# Side-chain changes in a nanobody against NIF3

The target is NGG1p interacting factor NIF3.

Target sequence: MFKIIFFCPLEDTEKVKNALFEIGAGKIGNYQECCFVTKGVGQFRPIVGATPSIGKVDKLEYVDEYKVEMVCKVELIETAIKALKKSHPYEEPAYEVYKIDIYGL

Starting nanobody, numbered sequentially rather than by an antibody scheme: EVQLVESGGGLVQAGGSLRLSCAASGFTVSNSYMYWYRQAPGKQRVVVASIDKDGKISYSNSVKGRFTISRDNAKNTVYLQMNSLKPEDTAVYYCARRNRIRYSDTWHWGQGTQVTVSS

All structures and binding effects described here are computed, not measured.

## 1. R102K

R102K is expected to weaken binding relative to the starting design, which serves as the first parent. In the binder's CDR3 loop, R102 lies against target F7, Y90 and A94 and forms a salt bridge with target E65. The lysine mutant cannot be placed reliably on the target. Since lysine keeps the positive charge, the site probably also depends on arginine's reach or its flat guanidinium group.

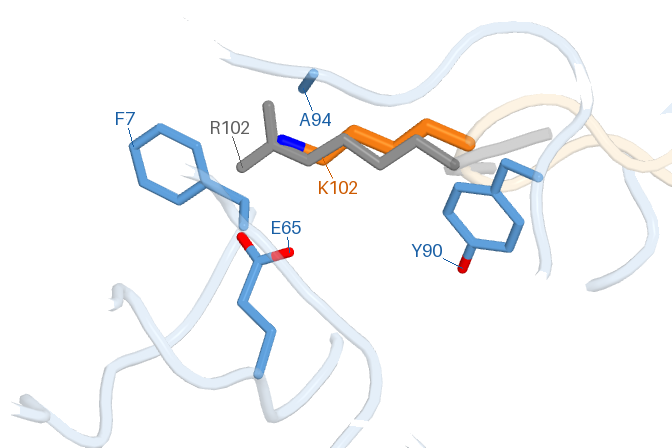
R102K beside target F7, E65, Y90 and A94, with the old side chain in gray, the new one in orange and target residues in blue. Each close-up shows one of several predicted models, with close polar atoms joined by dashes; the text goes by what most predictions agree on, which may be fewer bonds.

## 2. D105L

In terms of predicted binding, D105L is neither a gain nor a loss. Aspartate and leucine at this CDR3 position both rest against target S53, while the backbone hydrogen bonding shifts from target S53 to T51. Elsewhere, binder N99 and R100 gain hydrogen bonds as N31, S32 and Y33 lose theirs. The carboxylate appears dispensable, but the change brings no advantage and is not kept.

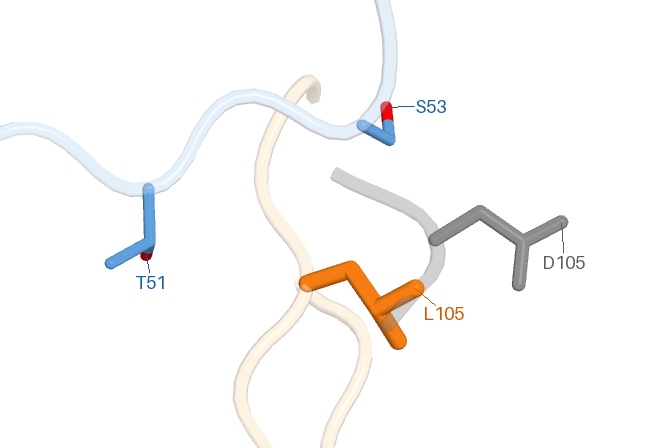
D105L with target T51 and S53.

## 3. S104G

After S104G, the binder is predicted to hold more loosely. S104 in CDR3 makes hydrogen bonds to target T51, including one to its backbone, and the mutant has no dependable bound model. Glycine removes the hydroxyl and makes the loop more flexible, either of which could account for the loss. Serine stays.

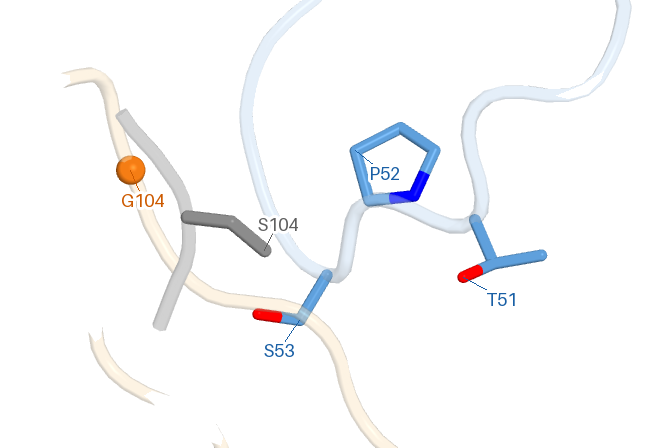
S104G beside target T51, P52 and S53.

## 4. N99F

The N99F mutant is computed to bind far more tightly than the parent. N99 in CDR3 contacts only target E91, whereas phenylalanine lies across both E91 and E92. Glutamate has a short hydrocarbon stem beneath its charge, and a broad ring plausibly covers these stems better than a small amide does.

The surrounding contacts shift as well. Binder Y33 and R100 gain contacts with target E91, and binder K53 reaches the backbone of target K86, while binder N31, S32 and R97 give up their polar links to E91. This mutant becomes the parent.

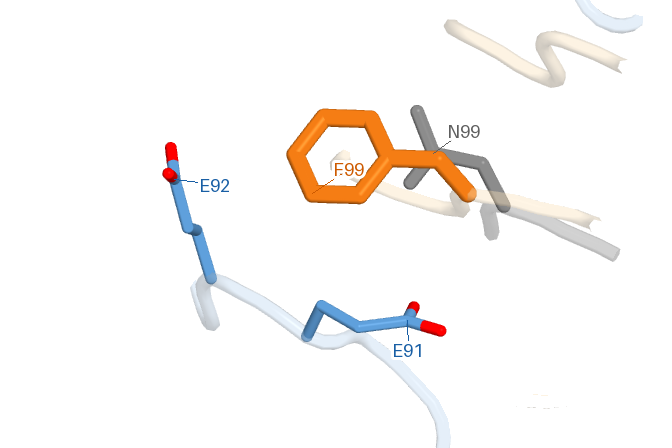
N99F with target E91 and E92.

## 5. D105E

With D105E, the modelled binder grips the target less well. Glutamate retains the backbone pairing with target T51 and the contact with target S53, and adds another hydrogen bond to T51. Nearby, binder Y103 gains packing against target E65, but binder T106 loses its packing against T51. These exchanges do not clearly explain the result. Since leucine is tolerated in the earlier parent, the trouble may be the repositioned charge more than the added bulk. D105 is retained.

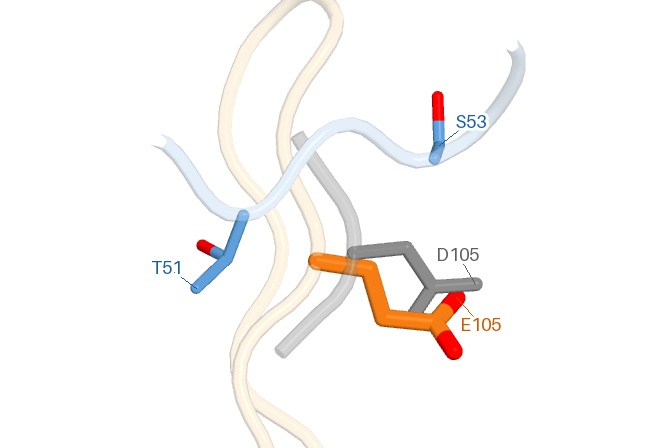
D105E beside target T51 and S53.

## 6. S32E

The expectation is that S32E weakens binding. In the parent, S32 in CDR1 only grazes target E91. Glutamate brings a second negative charge close to that residue, so repulsion is the likely cost. Binder K53 also trades one backbone partner for another, and binder T106 no longer rests on target T51. The change is dropped.

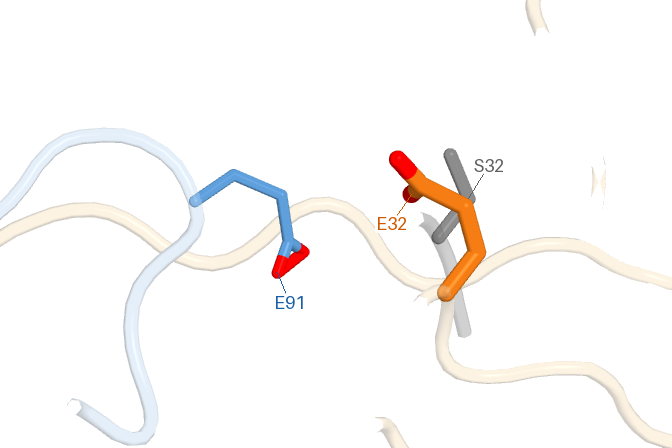
S32E with target E91.

## 7. Y103E

For predicted binding, Y103E is a long step backward from the parent. Y103 in CDR3 sits against target G42, F44 and V63, and hydrogen-bonds to target E65 and, through its backbone, to target S53. No trustworthy bound arrangement emerges for the mutant. Glutamate presumably fails to cover this largely nonpolar patch and would bring a like charge toward E65. The parent stands.

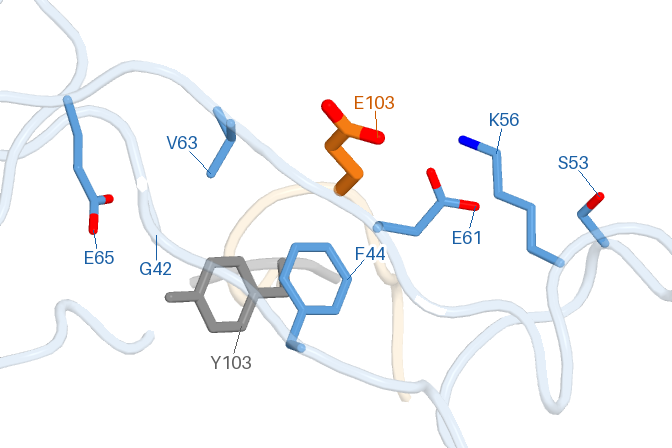
Y103E among target residues including G42, F44, S53, V63 and E65.

## 8. Y103F

After Y103F, looser binding is expected. Phenylalanine preserves the ring contacts with target G42, F44 and V63 and the backbone bonds to target S53, but it has no hydroxyl to offer target E65. Binder D105 also loses its backbone bond to target T51, although binder K53 and T106 gain contacts. The loss is smaller than with glutamate, which suggests that the ring and the hydroxyl each contribute. Tyrosine is kept.

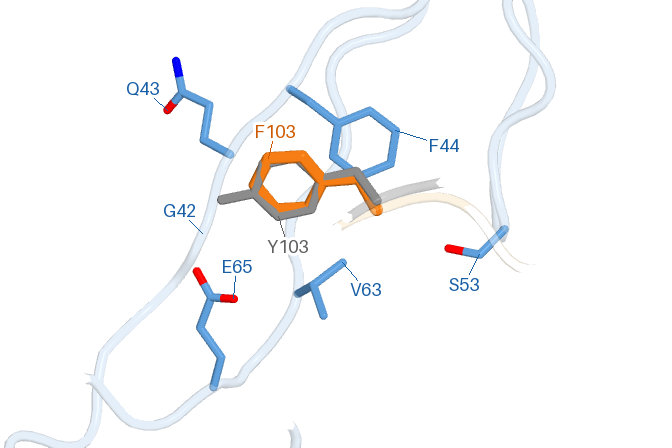
Y103F with target G42, Q43, F44, S53, V63 and E65.

## 9. R100Y

The R100Y mutant is predicted to bind less tightly than the parent. Like arginine, tyrosine at this CDR3 position leans on target Y90 and pairs with the backbone of target E91. It adds contact with target P89 but loses a second hydrogen bond to E91. Among several shifts elsewhere, binder Y103 loses its backbone pairing with target S53. Removing a positive charge near two target glutamates may also hurt. R100 remains.

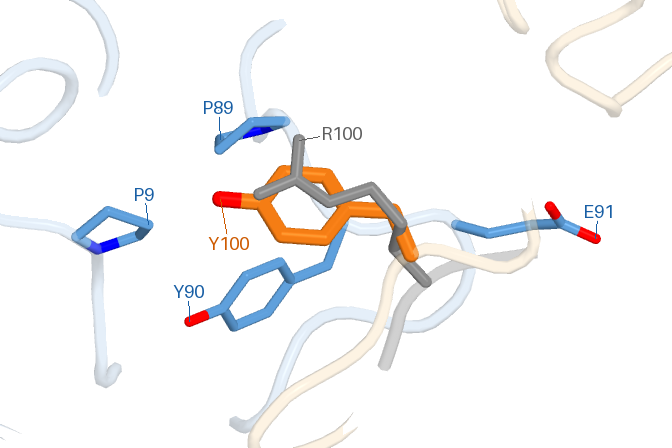
R100Y beside target P9, P89, Y90 and E91.

## 10. R102I

With R102I, the computed grip on the target is much worse. The parent's arginine touches target F7, Y90 and A94 while pairing with target E65, and the mutant yields no reliable complex. Isoleucine is short, branched and uncharged, so it cannot make the salt bridge. Hydrophobic character alone appears insufficient here, and the change is set aside.

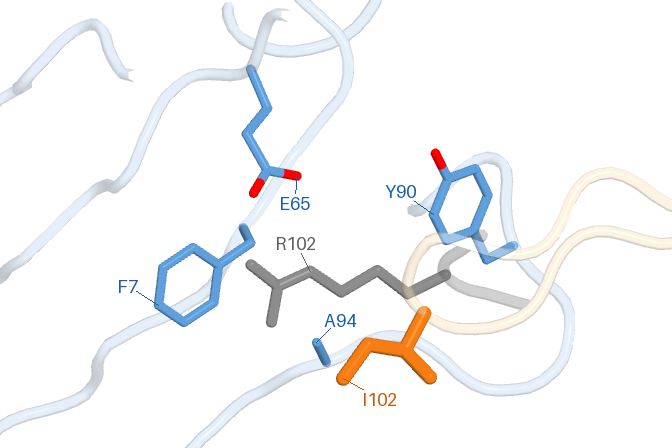
R102I with target F7, E65, Y90 and A94.

## 11. K53E

K53E is expected to weaken binding sharply. Binder K53, in CDR2, hydrogen-bonds to the backbone of target K85, K86 and H88, where a helix gives way to a loop. Exposed carbonyl oxygens at such a site suit a positive hydrogen-bond donor. Glutamate cannot donate to them and would probably be repelled, though the mutant's placement is too uncertain to show this. Lysine stays.

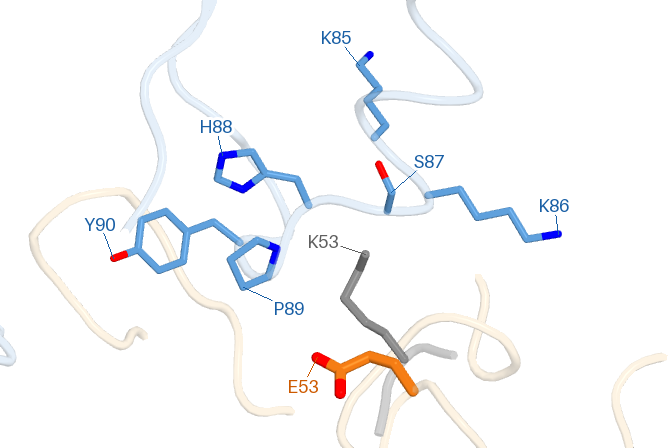
K53E beside the target segment from K85 to Y90.

## 12. T106Y

In terms of modelled binding, T106Y is a large setback. T106 in CDR3 both hydrogen-bonds to target T51 and fits against it. With tyrosine, the binder finds no well-defined position on the target. The much larger side chain may crowd a spot that accommodates a compact hydroxyl residue. The parent is unchanged.

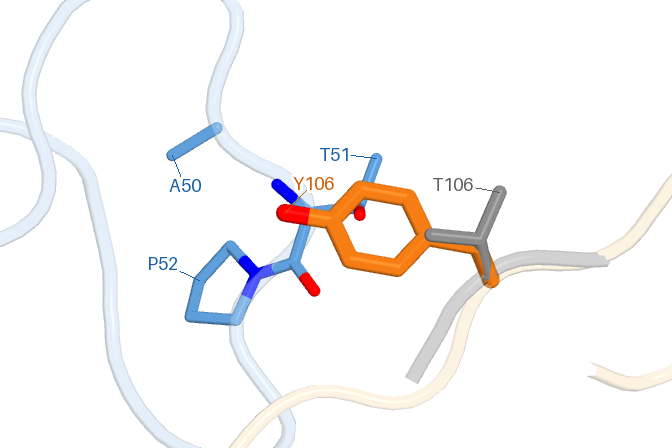
T106Y laid onto the parent's pose, with target A50, T51 and P52.

## 13. Y33K

After Y33K, the binder is predicted to bind more tightly. Y33 in CDR1 lies against target P89 and E91 and hydrogen-bonds to the backbone of P89. Lysine replaces these contacts with a hydrogen bond from its own backbone to E91.

Binder R100 meanwhile gains a salt bridge with E91 and a bond to the P89 backbone. Binder K53 switches from target K86 to Y90, and binder T106 loses packing against target T51. Lysine forms no salt bridge itself, so the benefit may come from a better-seated R100 and from added positive charge near an acidic loop. Y33K joins N99F in the parent.

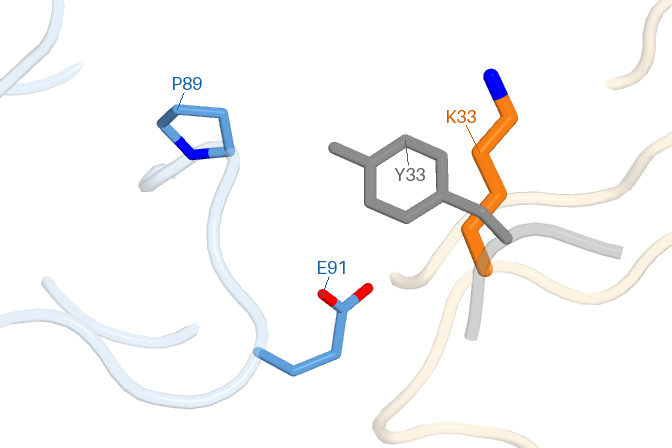
Y33K with target P89 and E91.

## 14. R98H

The R98H mutant has a lower computed affinity than the parent. Both residues at this CDR3 position make only marginal contact with target E91, so direct contacts do not explain the difference. Arginine may provide longer-range attraction or support the shape of the loop. It is retained.

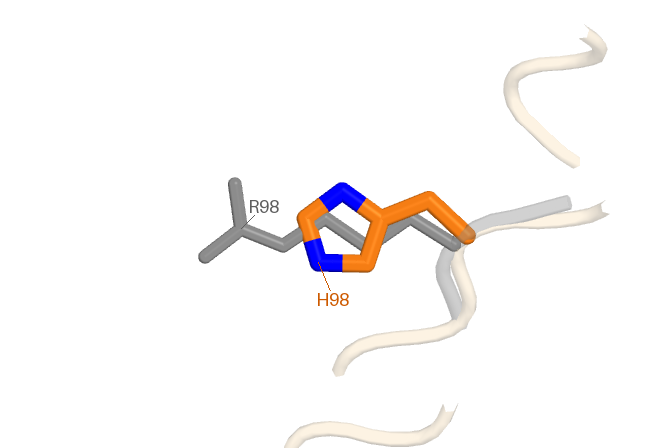
R98H, with no target residue near enough to be drawn.

## 15. D54N

With D54N, the binder is predicted to grip the target better. D54 in CDR2 forms a salt bridge with target K15. Asparagine gives this up, settling against target K86 and hydrogen-bonding to its backbone. Binder T106 regains its packing against target T51, while binder K33 loses its bond to target E91.

An amide can donate a hydrogen bond to a carbonyl, which a carboxylate cannot, and that close fit may be worth more than the ion pair. The parent now carries Y33K/D54N/N99F.

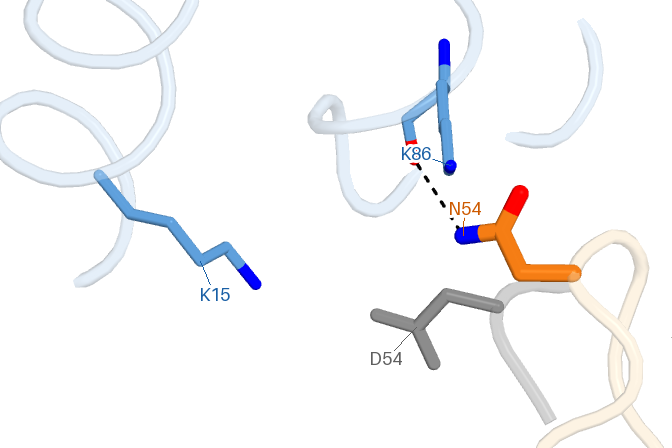
D54N with target K15 and K86.

## 16. R102Y

The prediction is that R102Y greatly weakens binding. In this parent, R102 contacts target F7 and A94 and keeps its salt bridge with target E65. The mutant cannot be modelled on the target with any certainty. Tyrosine offers a flat surface without the charge, just as lysine offers charge without the flat surface, and neither appears sufficient. Arginine stays.

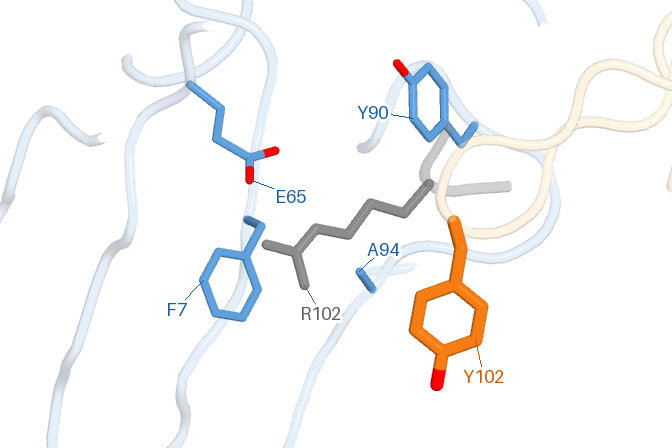
R102Y beside target F7, E65, Y90 and A94.

## 17. F99W

In predicted binding, F99W is about level with the parent. Tryptophan covers target E91 and E92 as phenylalanine does, and adds a hydrogen bond to E92. That bond may merely replace one made with water. Either aromatic side chain seems to serve, and F99 is kept.

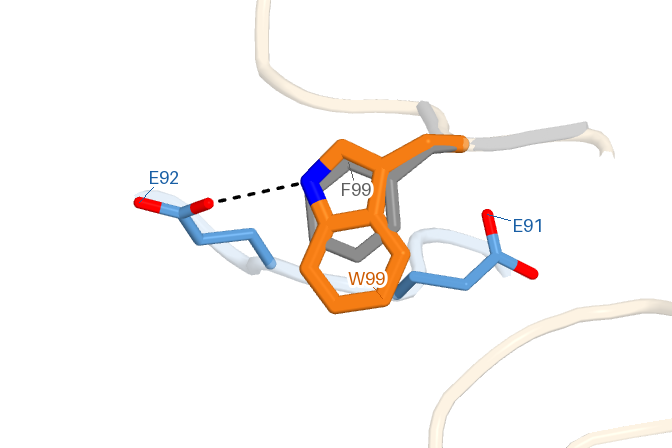
F99W with target E91 and E92.

## 18. R98Y

After R98Y, the binder is expected to hold less firmly. Tyrosine, like arginine, scarcely reaches target E91. Binder K53 gains a contact with E91 and binder T106 loses one with target T51, which gives no clear explanation. Both histidine and tyrosine remove a dependable positive charge, consistent with an electrostatic role for R98. The change is not adopted.

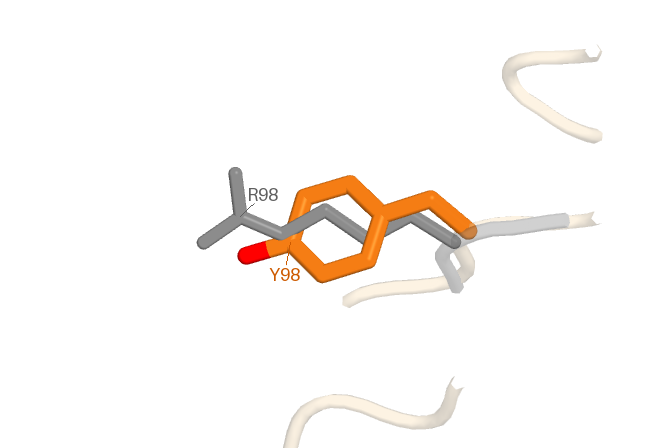
R98Y, with no target residue close enough to appear.

## 19. F99E

The F99E mutant is computed to bind far less tightly than the parent. Glutamate still touches target E91, but it loses the contact with target E92 and sets its negative charge beside that of E91. Binder R100 loses its salt bridge and a hydrogen bond to E91, along with its bond to target P89. New contacts from binder S32, R97 and R102 apparently cannot offset the likely repulsion and the lost ring. The parent stands.

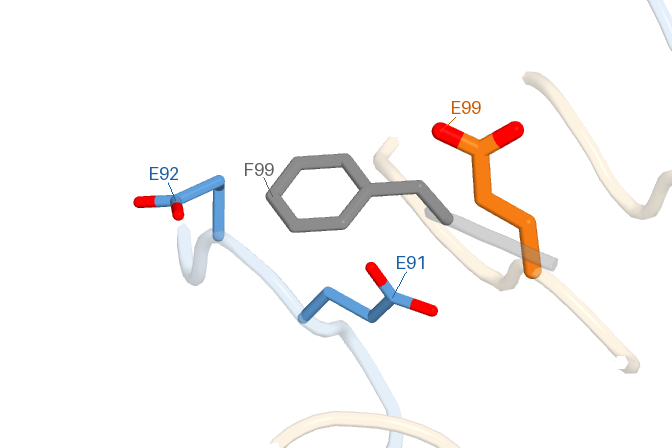
F99E beside target E91 and E92.

## The resulting design

The best design in the series is Y33K/D54N/N99F. It is predicted to bind far better than the starting nanobody, and its interface is modelled with confidence.

Final sequence: EVQLVESGGGLVQAGGSLRLSCAASGFTVSNSKMYWYRQAPGKQRVVVASIDKNGKISYSNSVKGRFTISRDNAKNTVYLQMNSLKPEDTAVYYCARRFRIRYSDTWHWGQGTQVTVSS

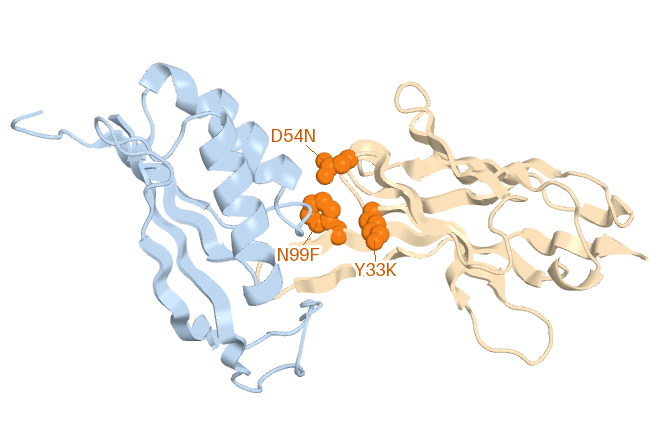
The whole final complex, with the target in pale blue, the binder in pale orange and the side chains that differ from the start as orange spheres.

## What NIF3 wants from a binder

The predictions favor an interface carried mainly by CDR3. Binder position 102 calls for arginine, which combines packing against target F7 and A94 with a salt bridge to E65. Position 103 calls for tyrosine, with its ring on target G42, F44 and V63 and its hydroxyl toward E65. Position 99 is best filled by phenylalanine or tryptophan, spanning target E91 and E92, with arginine on either side at 98 and 100. The small hydroxyl residues S104 and T106 suit target T51, while position 105 tolerates leucine as well as aspartate.

Outside CDR3, the models favor hydrogen-bond donors, lysine at 53 and asparagine at 54, facing the target backbone between K85 and Y90. They also prefer lysine to tyrosine at 33.

The clearest thing to avoid is new glutamate on the binding face, which lowers predicted affinity at binder positions 32, 53, 99, 103 and 105. The predictions also argue against glycine at 104, a bulky ring at 106, and even the conservative changes R102K and Y103F.